# Mutating a minibinder against an Entotheonella phosphatase

The starting design is a 76-residue minibinder that rests its third and fourth helices against a largely hydrophobic patch of helix and strand on phosphohistidine phosphatase from Entotheonella.

Target: MELFLMRHGIAAKPQFYDSDRQRPLTDQGAQQHDRVIRILAPLIEPLDHLLTSPYTRARQTAEITAAALSCANPVEETDCLADDCSVDTVLHLLQQYPPSAHVLCVGHEPHMSHLSAVFLDGKGRSVISFQPGSVVSLAFRGHPQAGQGALRFFLQPAEVLLLAGQ

Starting binder: MSEELEKMNAEELVEEIVKRFEEFLEEMRRKGKNPGLYASKFMLPRLMKLLIEKAERGELTIEQFIEIVRRISALL

A model of the two together, with the target as the first chain:
Amino acid sequence: MELFLMRHGIAAKPQFYDSDRQRPLTDQGAQQHDRVIRILAPLIEPLDHLLTSPYTRARQTAEITAAALSCANPVEETDCLADDCSVDTVLHLLQQYPPSAHVLCVGHEPHMSHLSAVFLDGKGRSVISFQPGSVVSLAFRGHPQAGQGALRFFLQPAEVLLLAGQ
Amino acid sequence: MSEELEKMNAEELVEEIVKRFEEFLEEMRRKGKNPGLYASKFMLPRLMKLLIEKAERGELTIEQFIEIVRRISALL
């Protein structure tokens, strides 16, 4: 499986929203994500499945991604990507998809860092910290398993935008 | 990654990086180790840092950056 783990883009400040779940991307955060994902498209597409946390900021990030990339299926919401869902729950979710599929998951910190660490070393010790809109690419011979992920890349919006300005 | 890689132009850098990755992956296969897992732990983080630093100095175009990442990803 080709697995992409993505943190949602830059969101509005929490003090303006009664529900954190409803906190959206900023206009600038949405525009930044659109620029970044179009630059990264040759490294990510084609996608078979795009999964997202149901939180507004994650759903908006996923919708922008789906508009910029070739994806075979509509954006799918799952509570497994909302908050710190267990690694075993995420593994069971990913087993519902073909082992050859290209799957992108939009979620939150610290969940994306934790999943990445478990897939790379099996112990869950994070060595990767996701800025908003960061993406990691992990390759597996079959379905994802702890300690069996091969890191293909990890890219942060700051680095991608520097490349675009040149 | 060596100081030699930092001094290379982008065309030389692409070919040398791919060559070093191929040699490393072949050595891991001979040792019976998972080549992609070992490359992800010991080579890829240092390489990505180098590529980003070169791009920040204007020494690497976005097309060259994407091409290097594509070629390395295809080897893993």

Binder helix 3 runs from target L151 toward E159, L162 and L163, while helix 4 covers target I39, P42, L43 and the strand around F153. All structures and binding effects here are computed by a model, not measured. Each candidate adds mutations to the template, the best design so far.

## A55L

Binder A55, in helix 3, sits against target L163 and forms a backbone hydrogen bond to Q166. What happens with leucine here?

Predicted binding is reduced. The model cannot place the binder reliably, perhaps because leucine crowds a snug spot.

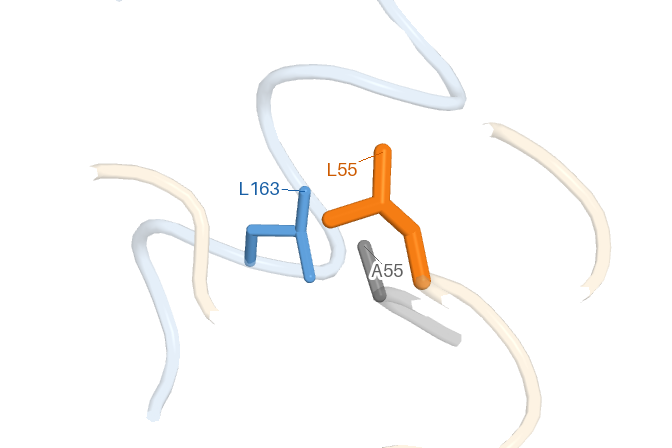
A55L beside target L163, with the old side chain gray, the new one orange and target residues blue. Here and below, any dashes link polar atoms that lie close in one sampled model; the discussion ignores those that don't recur across predictions.

## E56Q and L76P

Binder E56, in helix 3, contacts target L162, and the terminal L76 lies against target R152. How do glutamine and proline fare?

This candidate ranks higher and becomes the template. Q56 only grazes L162, P76 makes no lasting contact, and binder I52 gains target L163. Either mutation could be responsible.

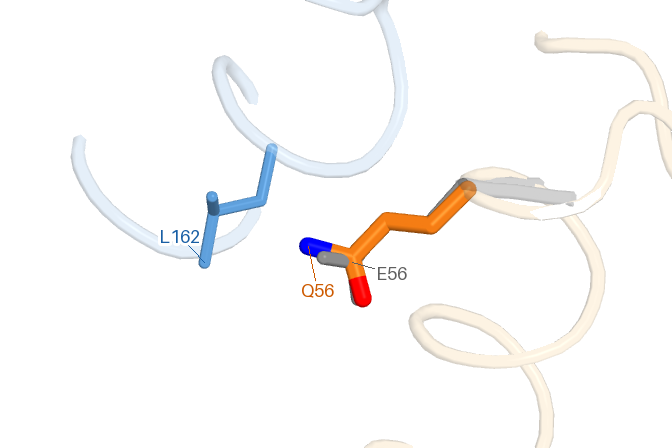
E56Q near target L162, with the old binder overlaid on the new pose.

## Q56N and A74G

Binder Q56 brushes target L162, and A74, in helix 4, brushes target R152. What if both are shortened?

Predicted affinity is far lower, with no dependable pose. Asparagine and glycine both suit helices poorly, so the cost may lie in the binder's fold.

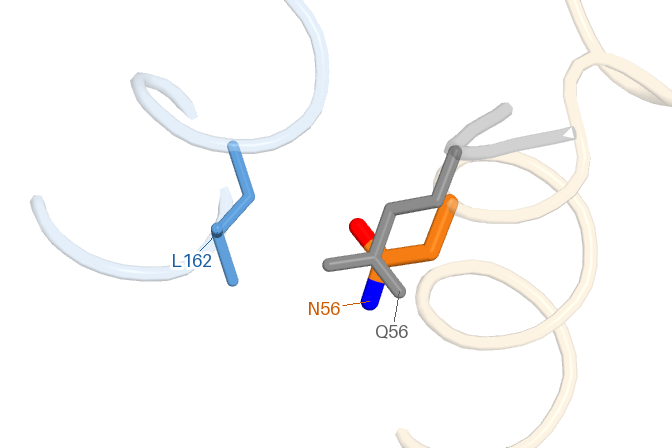
Q56N beside target L162.

## I66F

Binder I66, in helix 4, leans on target L43. Does an aromatic ring change anything?

Predicted binding is essentially unchanged, so the template stays. F66 reaches target I39 and P42 as well as L43, but binder S73 loses a hydrogen bond to the backbone of target R152. The effects may cancel.

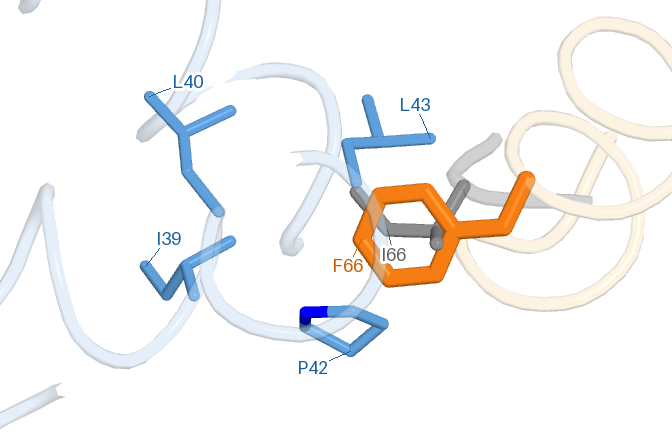
I66F among target I39, L40, P42 and L43.

## I52V and R70E

Binder I52, in helix 3, nestles against target E159, L162 and L163, while R70, in helix 4, skims target P42 and L43. What comes of trimming one and reversing the other's charge?

The candidate ranks lower, and its placement is uncertain. Lost packing or altered charge could be the cause, but the pair cannot be separated.

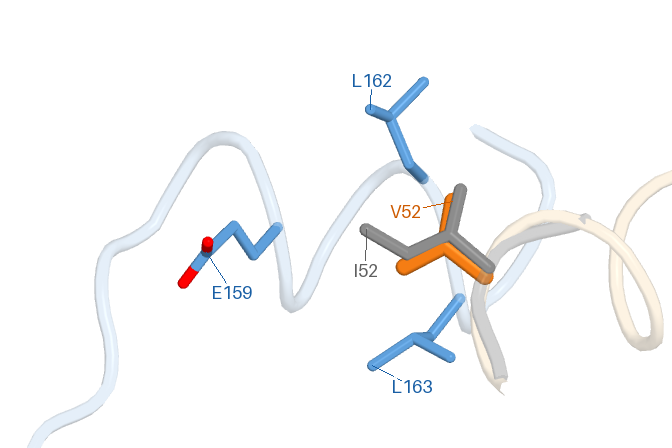
I52V near target E159, L162 and L163, with the variant overlaid on the earlier pose.

## I62K

Binder I62, in helix 4, bridges target I39 and L163. How does lysine compare?

Predicted affinity is lower. K62 reaches the same residues and binder Q56 settles against target L162, but binder I52 and A55 lose L163, and binder M48 loses target E159. A charge among hydrophobic residues probably disturbs the neighboring helix's fit.

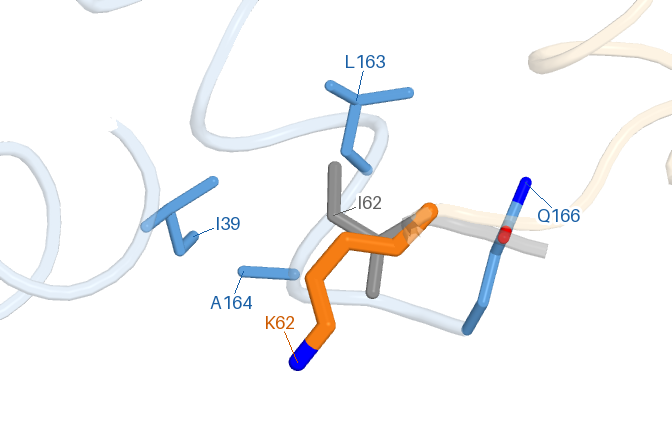
I62K with target I39, L163, A164 and Q166.

## I66T

Threonine is branched like isoleucine, but smaller and polar. What does it do at binder I66, against target L43?

It reduces predicted binding. T66 still meets L43, and binder M48 gains target L155. Since phenylalanine is tolerated on this template, hydrophobic character seems to matter more than exact shape.

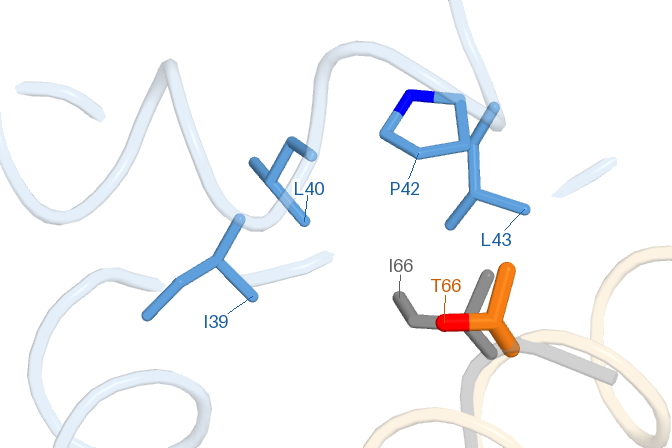
I66T among target I39, L40, P42 and L43.

## A55P

Binder A55 still rests on target L163. How does proline behave there?

The candidate ranks far lower and has no trustworthy pose. Proline lacks the backbone NH used in helical hydrogen bonds and likely distorts helix 3.

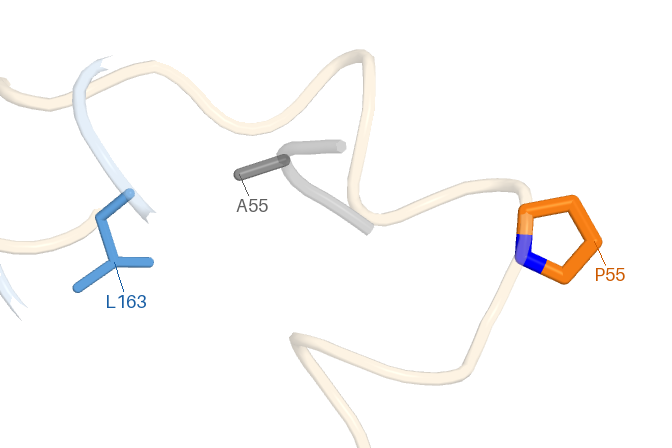
A55P beside target L163, with the variant overlaid on the earlier pose.

## N34S

Binder N34, in a loop, makes only glancing contact with target L120. What does serine do?

Predicted binding is improved, and N34S joins the template. S34 hydrogen-bonds to the backbone of L120, while binder L37, S40 and I62 gain target D121, I128 and A164, respectively. The short side chain may let the binder settle closer.

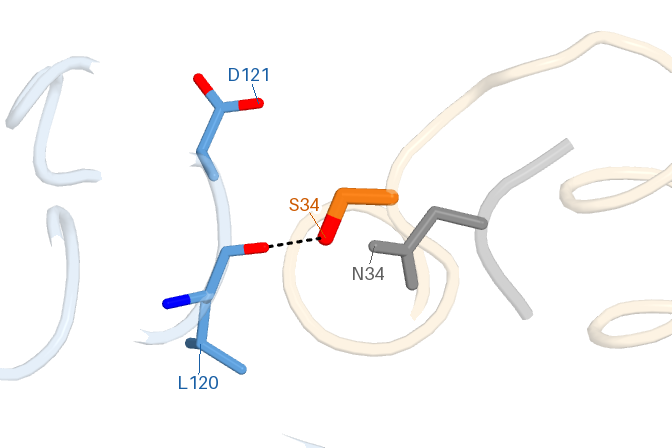
N34S beside target L120 and D121.

## L37I

Binder L37, in helix 3, lies across target L120, D121 and V127. Does switching to its isomer matter?

Yes, predicted affinity is lower. The isoleucine keeps L120 and D121 but loses V127, suggesting that branching nearer the backbone fits this surface less well.

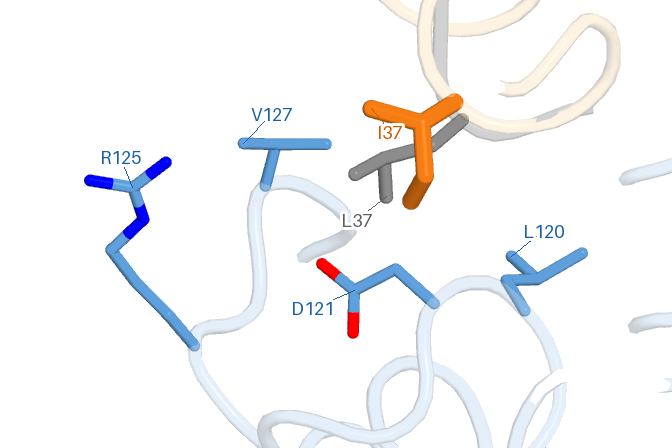
L37I with target L120, D121, R125 and V127.

## S34D

Binder S34 hydrogen-bonds to the target backbone at L120. What follows from placing aspartate there?

Predicted binding is sharply reduced. The pose shifts, leaving D34 just grazing target R141. Binder L37 loses target D121 and V127, binder S40 trades target I128 for A150 and L151, and binder L44 also meets L151. Charged aspartate cannot donate a side-chain hydrogen bond, which plausibly releases the loop.

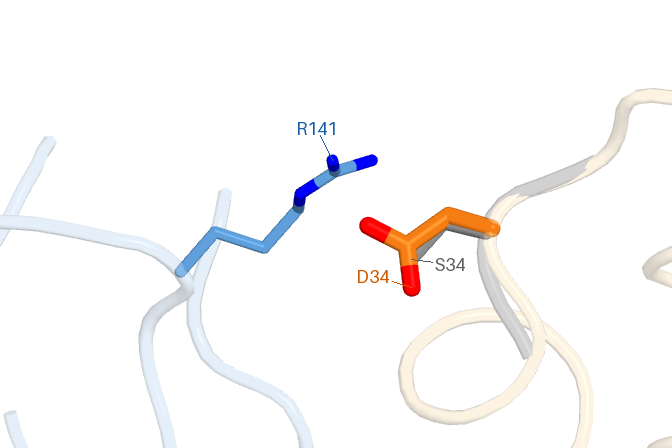
S34D near target R141, with the old binder overlaid on the new pose.

## L37H

How does histidine fare in place of binder L37, against target L120, D121 and V127?

It ranks far lower, and the model finds no convincing placement. A flat, polar ring probably cannot reproduce leucine's fit, which even isoleucine only partly matches.

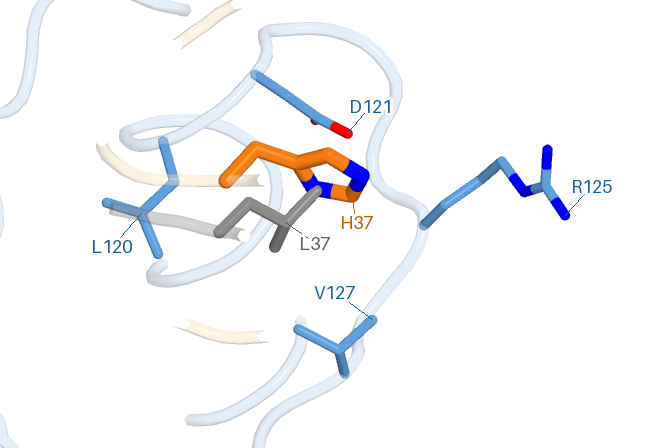
L37H with target L120, D121, R125 and V127.

## S40A

Binder S40, in helix 3, sits against target I128. What is the effect of removing its hydroxyl?

Predicted affinity is far higher, making this the template. A40 touches the same I128, so the contacts do not explain the gain. Alanine may help by favoring the helix and sparing a hydroxyl from burial.

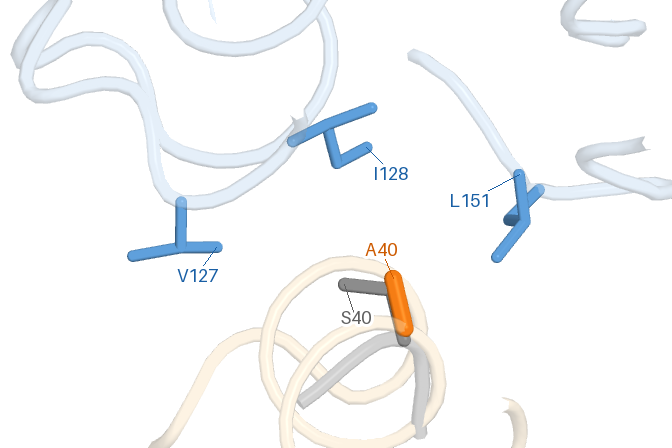
S40A with target V127, I128 and L151.

## I66F and P76L

Binder I66 contacts target L43, while P76 has no regular partner. What happens with phenylalanine at 66 and the original leucine at 76?

This candidate ranks far lower. F66 meets target P42 and L43, L76 meets target L151, and binder I62 loses target A164. The pair alone cannot show which mutation is costly.

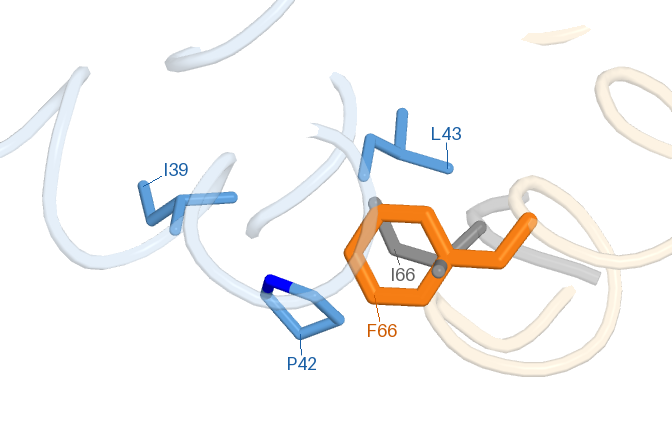
I66F beside target I39, P42 and L43.

## P76L

What if the binder's unengaged P76 becomes leucine with no other change?

Predicted binding is again greatly reduced, so this mutation could account for the previous drop. L76 reaches target L151, while binder I62 loses target L163. A hydrophobic tail may tug helix 4 out of its preferred seat.

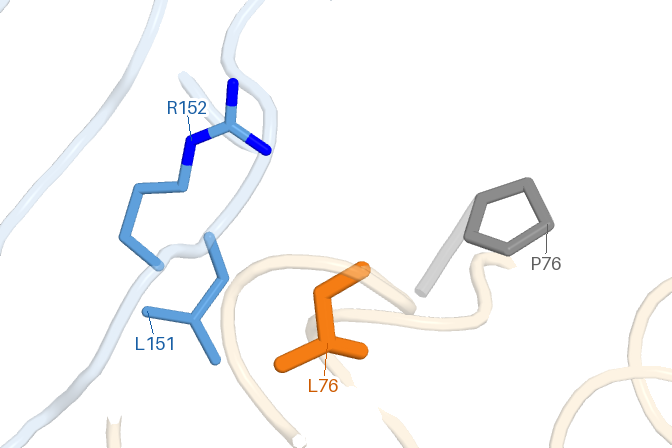
P76L near target L151 and R152, with the old binder overlaid on the new pose.

## What this target wants

The best design carries N34S, S40A, E56Q and L76P. It ranks far higher than the start, and its interface is confidently predicted.

Final binder: MSEELEKMNAEELVEEIVKRFEEFLEEMRRKGKSPGLYAAKFMLPRLMKLLIEKAQRGELTIEQFIEIVRRISALP

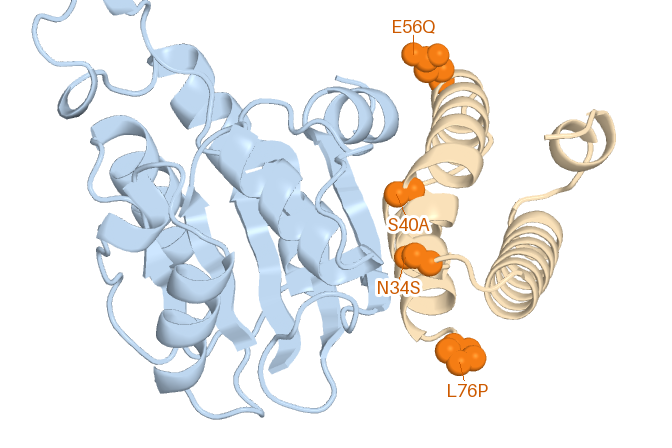
The final complex, with the target pale blue, the binder pale orange and side chains that differ from the start as orange spheres.

The predictions favor a hydrophobic center: binder I52, A55, I62 and F65 around target L163, and binder I66 and V69 on target L43. Alongside it, binder R70 and S73 hydrogen-bond to the target backbone at P42 and R152. Facing the target stretch from L120 to I128, the preferred binder has serine at 34 for its hydrogen bond, leucine at 37 for its shape and a small, nonpolar alanine at 40.

They disfavor charged or polar replacements at binder 62 and 66, aspartate at 34, isoleucine or histidine at 37, and bulk or proline at 55. At 76, proline outranks leucine despite touching less of the target, so an added contact need not mean better predicted binding.